# An antibody against an Alistipes helix-turn-helix protein

A lysine at the end of a helix marks this site on a helix-turn-helix domain-containing protein from Alistipes. A glycine and a phenylalanine follow it, in a loop that meets both chains of the antibody Fv.

Target: MKPRSPKRVNNSLTSAVAWKLKQLRVAKGFSQEYVKENTGVNIQRSESSTTTVSLITLDILCKFYGTSLKEFFNELDIE

Starting design: VH: EVQLVESGGGLVQPGGSLRLSCAASGFTFSRYIMNWVRQAPGKGLEWVANIVPVDNKTYYVDSVRGRFTISRDNAKNSLYLQMNSLRAEDTAVYYCARPDHYTLFNPANYFHYWGQGTLVTVSS VL: DIQMTQSPSTLSASVGDRVTITCRASQSIFSNLAWYQQKPRKAPKLLIYKASSLQSGVPSRFSGSGSGTEFTLTISSLQPDDFATYYCQQYFAIPYTFGGGTKVEIK

A model of the two together, with the target as the first chain:
């Protein structure tokens, strides 16, 4: 039987990550469909303030945008 | 062999209009972000605009936004730049440019392939 | 917009000299930098991408280094074919911007 547990959420963190991902994409001049086609990531969901993004997905997107996980979090405004 | 050939340059008065074309061959045109880059005589390079495949989103340098329109016709393997309200500072050789092949870990937004350029002169 | 400051604007050198050209970005572009060579009345030719990766067919005397905001192009032993103008270009963020160029001239 599959356990029922609430999903771990932090709406402030999720919103900050979604916003930063959008800023990186727009800075590159990429559309959401271009990113989806080239990475396989549903970027519309990843840029939603209601969705958590896995560390692996975040790593893929950061590299695709020419940056890194380290720099992504260094620039992230959370707290 | 990748080839890009620009055409449509010429002499035009300020306030006039001109349409540039870039004929592409040797690659799957519809898969690539296509760019216009210009170079004023004796000056450096300036990126002007691009058009992203799939949904044809467009981006422009501020100095041309609202005056220039980039477009593409994938059936004809052609890139276009419609230039309206031309100014003297738009005088330049205009290059069609294609980025390198992208990979998951390198979006390749540097320009490996360039056309020969077409000269636009905006003069009274 | 990310400003690219390239120096020197003109450089006089002799065949066999080691030549170094620098490029500074107004904010970090990580390694999203390319170098181009341009000869008169010709389109630019890509030399280096990703700050330090040599494009296929480019002689090994060309090398690039740097990351973040400071970058260099080095020609280890200048050849007659290398007298040209060189440009750096950031491709981290639109608008993609170029340095002002470095003209390498015969001394």
């Amino acid at each position: 039987m599959k356990p029922r547990s609430p999903k771990r959420v932090n709406n402030s963190l999720t919103s900050a990550v979604a916003w930063k991902l959008k800023q990186l994409r727009v800075a590159k001049g990429f559309s959401q469909e271009y990113v989806k086609e080239n990475t396989g990531v549903n970027i519309q969901r990843s840029e939603s303030s209601t969705t958590t993004v896995s560390l692996i997905t975040l790593d893929i997107l950061c590299k695709f945008y020419g940056t890194s996980l380290k720099e992504f979090f260094n620039e992230l405004d959370i707290e | 062999e990748v080839q890009l050939v620009e055409s449509g340059g010429g002499l035009v008065q300020p306030g006039g209009s001109l349409r540039l074309s870039c004929a592409a061959s040797g690659f799957t045109f519809s898969r690539y972000i296509m760019n216009w880059v210009r170079q004023a005589p004796g000056k450096g390079l300036e990126w002007v605009a691009n058009i992203v495949p799939v949904d044809n989103k467009t981006y422009y340098v501020d100095s041309v936004r609202g005056r220039f329109t980039i477009s593409r016709d994938n059936a004809k393997n052609s890139l276009y730049l419609q230039m309206n309200s031309l100014r003297a500072e738009d005088t330049a050789v205009y290059y069609c440019a294609r980025p390198d092949h992208y990979t998951l870990f390198n979006p390749a937004n540097y320009f490996h392939y360039w056309g020969q350029g077409t000269l636009v002169t905006v003069s009274s | 917009d990310i400003q690219m400051t390239q120096s020197p604007s003109t450089l006089s050198a002799s065949v066999g000299d080691r030549v170094t050209i620098t490029c500074r970005a107004s904010q970090s572009i990580f390694s999203n930098l390319a170098w181009y060579q341009q000869k008169p009345r010709k389109a630019p030719k890509l030399l280096i991408y990703k700050a330090s990766s040599l494009q296929s067919g480019v002689p090994s005397r060309f090398s690039g280094s740097g990351s973040g905001t400071e970058f260099t192009l080095t020609i280890s032993s200048l050849q007659p074919d290398d007298f040209a103008t060189y440009y750096c270009q950031q491709y981290f963020a639109i608008p993609y911007t170029f340095g002002g160029g470095t003209k390498v001239e015969i001394k």

All structures and binding effects here are computed, and none has been tested experimentally. Numbering is sequential along each chain. Binder residues are labelled VH or VL, and unlabelled residues belong to the target. Each variant is made from the best design so far, the incumbent, and compared with it.

## The Lys28 turn and nearby aromatic rings

What does VL p.Tyr96Trp do to a position that hydrogen-bonds to the Lys28 backbone?

Result: The edit is predicted to be tolerated, and the incumbent stays. Tryptophan rests against Lys28, perhaps offsetting the lost bond.

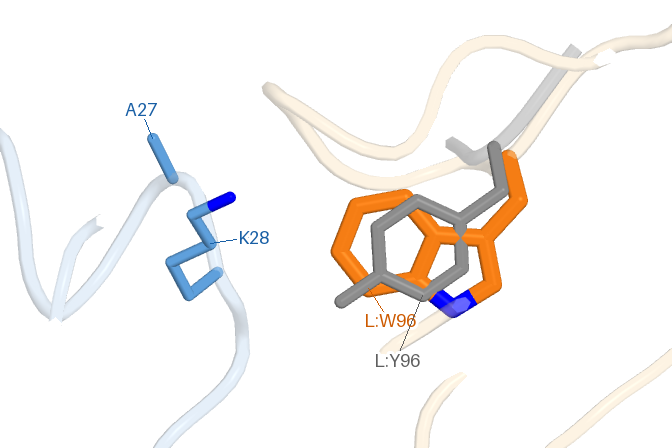
VL p.Tyr96Trp beside Ala27 and Lys28, with the old side chain gray, the new one orange and target residues blue. Dashes in these pictures mark polar contacts in a single prediction; only those that persist from model to model count as bonds in the text.

VH Ile33 touches Phe30 and Tyr34, while VL Ile94 touches Gly29 and shares a backbone hydrogen bond with Ala27. How does VH p.Ile33Phe / VL p.Ile94Leu fare?

Result: It is predicted to be severely damaging. No reliable pose emerges, so contacts cannot single out either edit.

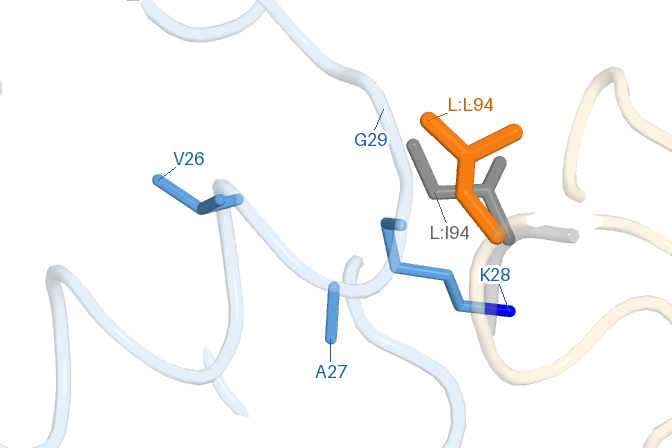
VL p.Ile94Leu near Ala27 and Gly29.

What about VH p.Val52Ile / VL p.Tyr96Trp, where the valine meets Tyr34 and the tyrosine bonds to the Lys28 backbone?

Result: Computed to be favorable, this becomes the incumbent. VH Ile52 reaches Phe30 and Ser31, and VL Trp96 lies against Lys28. Tryptophan alone was neutral, suggesting that the larger isoleucine helps, alone or in combination.

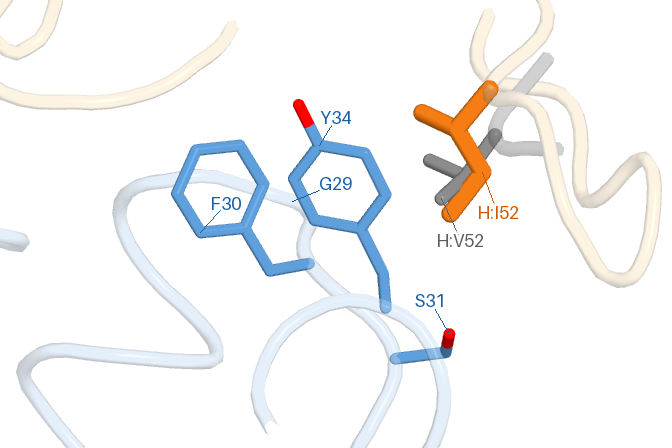
VH p.Val52Ile near Phe30, Ser31 and Tyr34.

VH Ile33 now leans on Tyr34. What follows from VH p.Ile33Thr?

Result: The variant is far inferior by the score and cannot be placed reliably. Smaller, polar threonine probably covers the aromatic surface poorly.

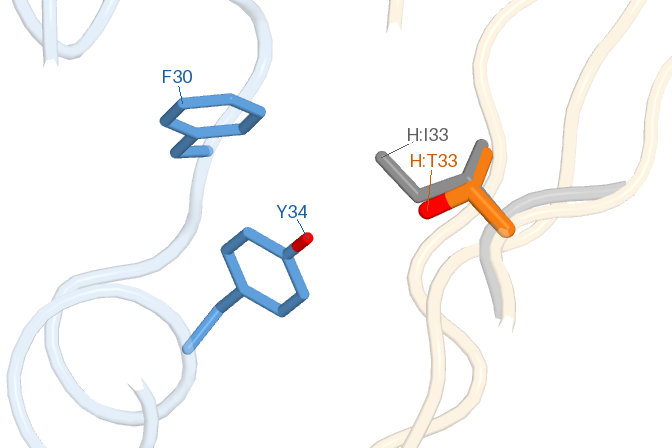
VH p.Ile33Thr laid onto the earlier pose, beside Phe30 and Tyr34.

## Around Phe64 and Gly66, and along CDR-L3

How does VL p.Phe30Ile affect a position touching Thr67, Glu71 and Glu75?

Result: It is predicted to be advantageous and is carried forward. Isoleucine keeps the Thr67 and Glu71 contacts. A compact side chain may fit more easily, though the contacts do not explain the gain.

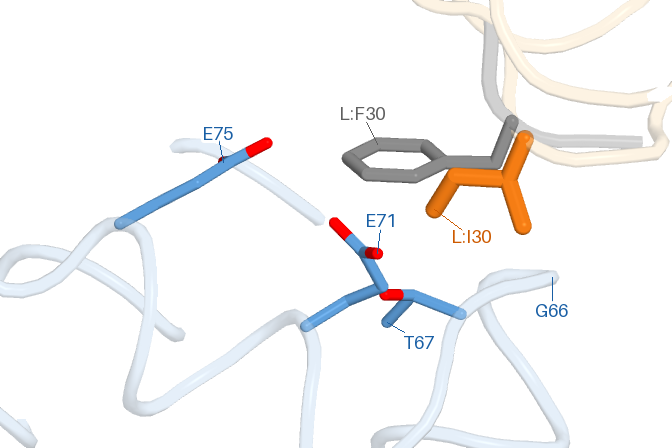
VL p.Phe30Ile near Thr67, Glu71 and Glu75.

VH Tyr102 lies against Phe30 and Phe64, and VL Trp96 against Lys28. What happens with VH p.Tyr102Ile / VL p.Trp96Glu?

Result: The pair is computed to be strongly unfavorable. Isoleucine only grazes Asn38, and glutamate finds no lasting partner despite the nearby lysine. Lost aromatic packing is a plausible cause.

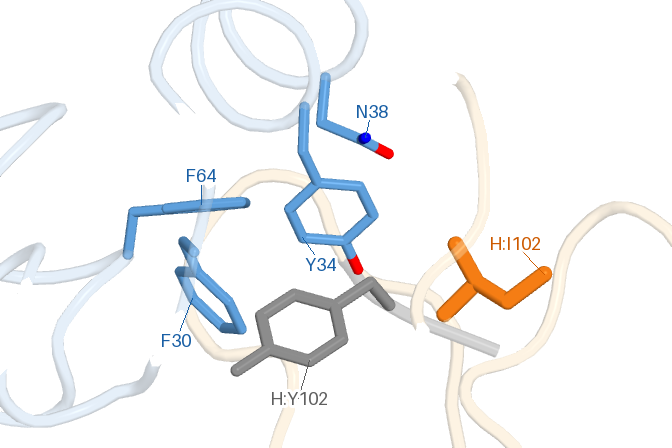
VH p.Tyr102Ile near Phe30, Asn38 and Phe64.

VH Leu104 touches Thr39, while VL Asn32 hydrogen-bonds to Lys28 and the Gly66 backbone. What does VH p.Leu104Ile / VL p.Asn32Glu do?

Result: It is predicted to be highly damaging, although glutamate forms a salt bridge with Lys28. The Gly66 bond disappears, and isoleucine merely brushes Ile60, Lys63 and Phe64. The charge pair may not repay those losses and the cost of shedding water.

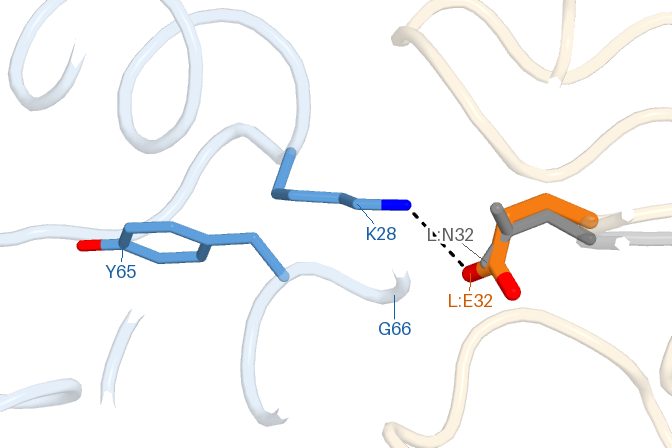
VL p.Asn32Glu near Lys28 and Gly66.

VL Ile30 meets Thr67 and Glu71, and VL Ala93 just reaches Ala27. How does VL p.Ile30Lys / VL p.Ala93Phe compare?

Result: By the score it is far inferior. Without a dependable pose, the cause remains open.

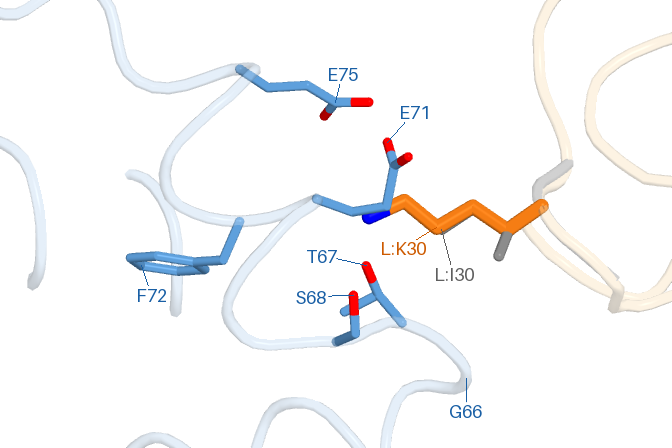
VL p.Ile30Lys laid onto the earlier pose, near Thr67, Glu71 and Glu75.

VH Tyr102 contacts Phe30 and Phe64, while VL Phe92 skims Leu24, Ala27 and Lys28. What comes of VH p.Tyr102Thr / VL p.Phe92Thr?

Result: The pair is predicted to be tolerated but is not kept. VH Thr102 retains Phe64 and hydrogen-bonds to Tyr34, possibly compensating for the missing ring. VL Thr92 stays marginal.

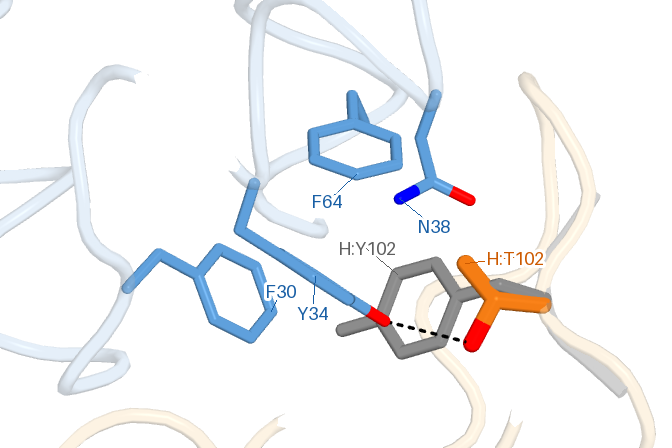
VH p.Tyr102Thr near Tyr34 and Phe64.

VH Phe105 rests on Lys63, and VL Ile94 engages Ala27 and Gly29. What about VH p.Phe105Asp / VL p.Ile94Val?

Result: This is computed to be very unfavorable, with no trustworthy pose. Both edits remove nonpolar surface, but their effects cannot be separated.

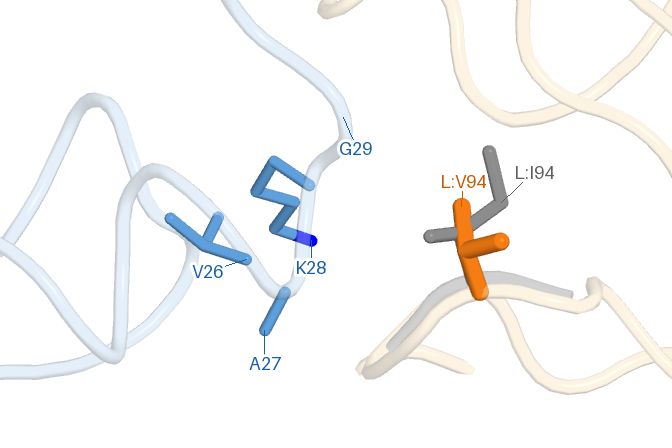
VL p.Ile94Val laid onto the earlier pose, near Ala27 and Gly29.

## The stretch from Gly29 to Tyr34

VH Val54 touches Glu33 and Glu37, and VH Tyr59 covers Gly29. How does VH p.Val54Gly / VH p.Tyr59Asn fare?

Result: It is superior by the score and becomes the incumbent. Glycine scarcely meets Glu33, while VH Asn59 and VH Lys57 both gain hydrogen bonds to the Gly29 backbone. The smaller residues may let the loop settle against that exposed backbone.

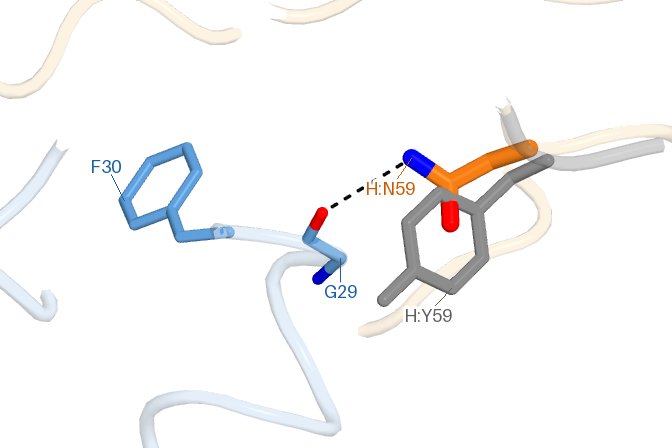
VH p.Tyr59Asn beside Gly29 and Phe30.

VH Asp55 bonds to Ser31 and sits against Glu33, while VL Phe92 grazes Ala27 and Lys28. What does VH p.Asp55Glu / VL p.Phe92Asn change?

Result: The pair is computed to be neutral, leaving the incumbent in place. The new residues bond through their backbones to Glu33 and Lys28, respectively. Losing the Ser31 bond may cancel this, and like charges still meet at Glu33.

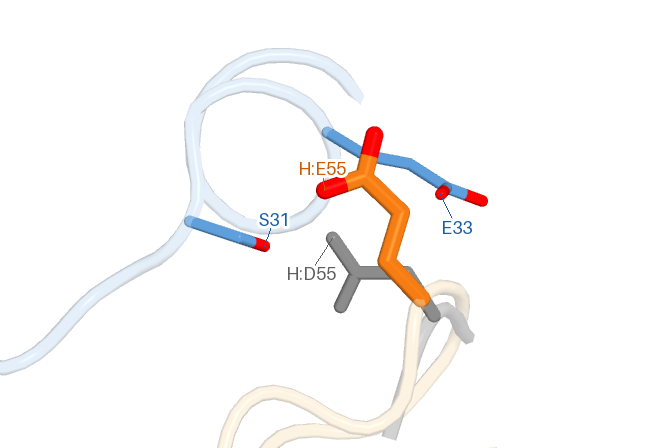
VH p.Asp55Glu near Ser31 and Glu33.

VH Ile33 sits against Phe30 and Tyr34, and VH Phe105 now hardly reaches Lys63. What follows from VH p.Ile33Trp / VH p.Phe105Asp?

Result: The variant is predicted to be severely damaging. Tryptophan keeps both contacts and bonds to Tyr34, and aspartate remains peripheral, but VH Tyr102 loses Phe64. Either the added bulk or the new charge could disturb CDR-H3.

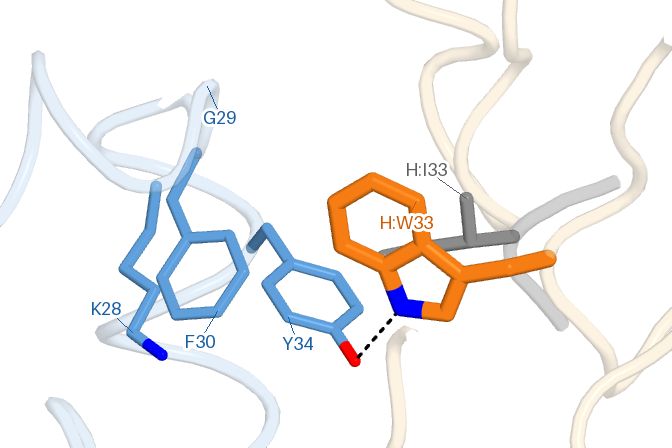
VH p.Ile33Trp beside Phe30 and Tyr34.

With VH Ile52 on Tyr34 and VL Ala93 on Ala27, how does VH p.Ile52Tyr / VL p.Ala93Arg compare?

Result: It is inferior by the score. Arginine keeps Ala27, and tyrosine bonds to the Lys28 backbone while touching Gly29, Phe30 and Tyr34. However, VH Ile33 loses Phe30, suggesting crowding.

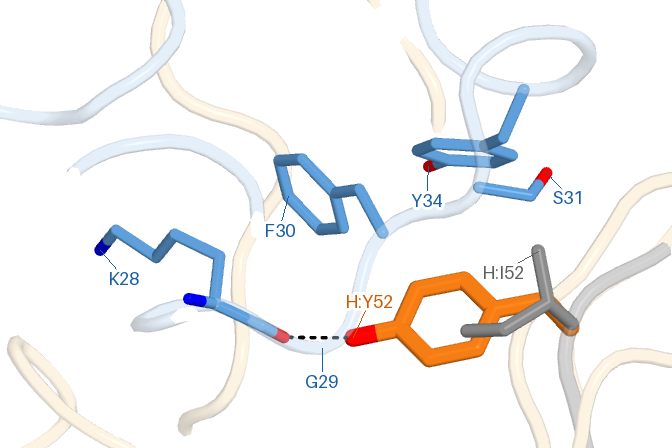
VH p.Ile52Tyr near Lys28, Phe30 and Tyr34.

## The CDR-H3 flank and the central loop

VH Tyr102 contacts Phe64, and VH Leu104 brushes Ile60 and Lys63. What happens with VH p.Tyr102Val / VH p.Leu104Pro?

Result: Predicted to be tolerated, the pair leaves the incumbent unchanged. Valine meets Asn38 and Phe64, and the proline backbone accepts a hydrogen bond from that of Phe64. Continued contact with Phe64 may be enough.

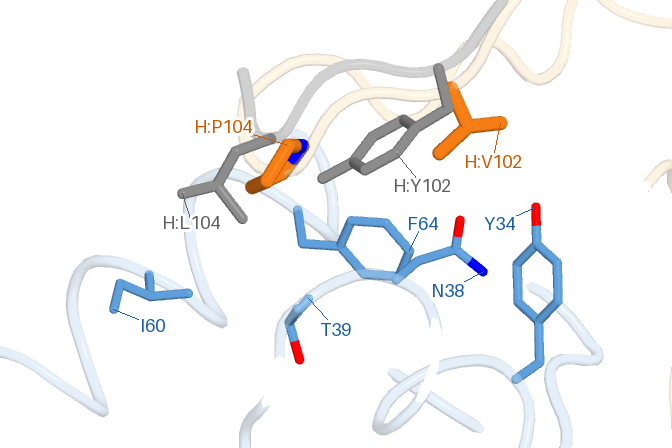
VH p.Tyr102Val / VH p.Leu104Pro near Asn38, Ile60 and Phe64.

VH Ile33 touches Phe30 and Tyr34, and VH Asn59 bonds to Gly29. What does VH p.Ile33Leu / VH p.Asn59His do?

Result: It is computed to be unfavorable. Leucine only skims the rings, and although histidine touches Gly29, the bonds to that backbone from VH positions 57 and 59 vanish. Either loss could matter.

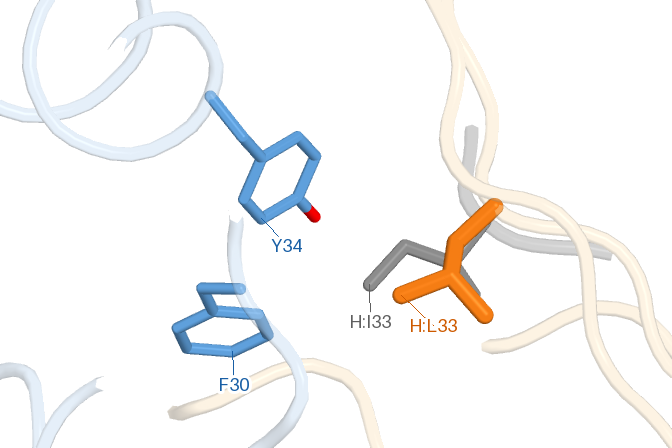
VH p.Ile33Leu beside Phe30 and Tyr34.

VH Lys57 bonds to the Gly29 backbone and lies along Gly29 to Ser31, while VL Trp96 covers Lys28. What about VH p.Lys57Tyr / VL p.Trp96Tyr?

Result: The pair is predicted to be damaging. VH Tyr57 keeps the packing but loses the bond, and VL Tyr96 bonds to the Lys28 backbone again. Because the VL exchange was neutral earlier, the VH edit is the likelier cause.

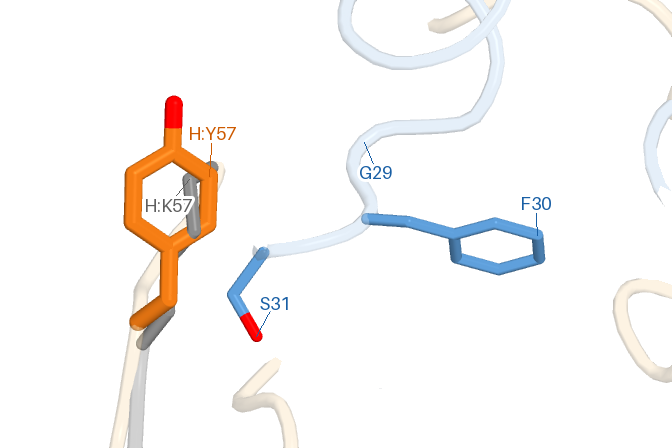
VH p.Lys57Tyr along Gly29, Phe30 and Ser31.

VH Tyr102 rests on Phe64, and VL Ile94 bonds to Ala27 while touching Gly29. How does VH p.Tyr102Trp / VL p.Ile94Phe fare?

Result: It is far inferior by the score. Tryptophan leaves Phe64 to bond with Asn38, and phenylalanine keeps the Ala27 bond but leaves Gly29. One or both rings may be too large.

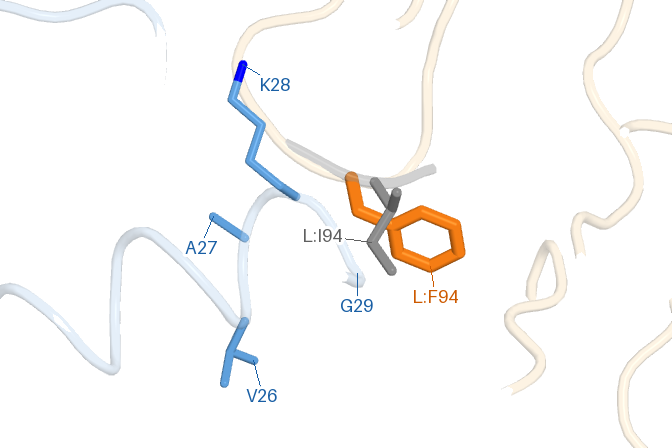
VL p.Ile94Phe near Ala27 and Gly29.

## The whole interface

The best design carries VH p.Val52Ile / VH p.Val54Gly / VH p.Tyr59Asn / VL p.Phe30Ile / VL p.Tyr96Trp. It is far superior to the start by the score, and its interface is confidently predicted.

Final design: VH: EVQLVESGGGLVQPGGSLRLSCAASGFTFSRYIMNWVRQAPGKGLEWVANIIPGDNKTNYVDSVRGRFTISRDNAKNSLYLQMNSLRAEDTAVYYCARPDHYTLFNPANYFHYWGQGTLVTVSS VL: DIQMTQSPSTLSASVGDRVTITCRASQSIISNLAWYQQKPRKAPKLLIYKASSLQSGVPSRFSGSGSGTEFTLTISSLQPDDFATYYCQQYFAIPWTFGGGTKVEIK

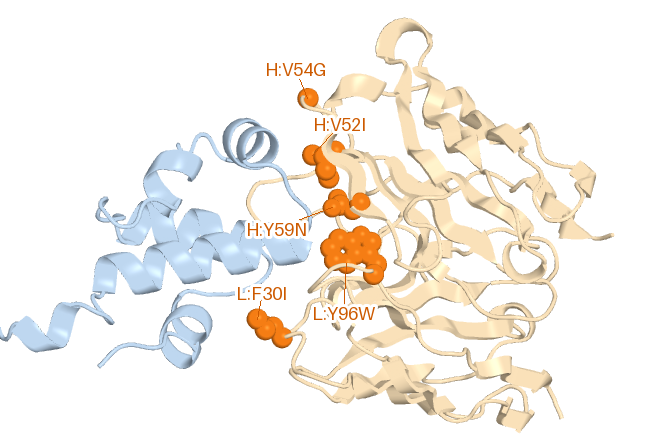
The final complex, with the target pale blue, the binder pale orange and changed side chains as orange spheres.

The predictions favor medium-sized aliphatic side chains against the target's rings: isoleucine at VH 33 for Phe30 and Tyr34, and at VH 52 for Tyr34. Isoleucine also outperforms phenylalanine at VL 30, beside Thr67 and Glu71.

They also favor hydrogen bonds to exposed backbone: VH Lys57 and VH Asn59 to Gly29, VL Asn32 to Gly66, and VL Ile94 to Ala27. Lys28 is suited by that neutral VL asparagine and an aromatic residue at VL 96. VH 102 accepts tyrosine, threonine or valine in variants that keep it on Phe64.

The predictions discourage replacing VH Ile33 or VL Ile94, crowding the central loop with larger rings, and adding charges merely because an opposite charge is near. Most of these warnings rest on paired edits, so individual blame remains uncertain.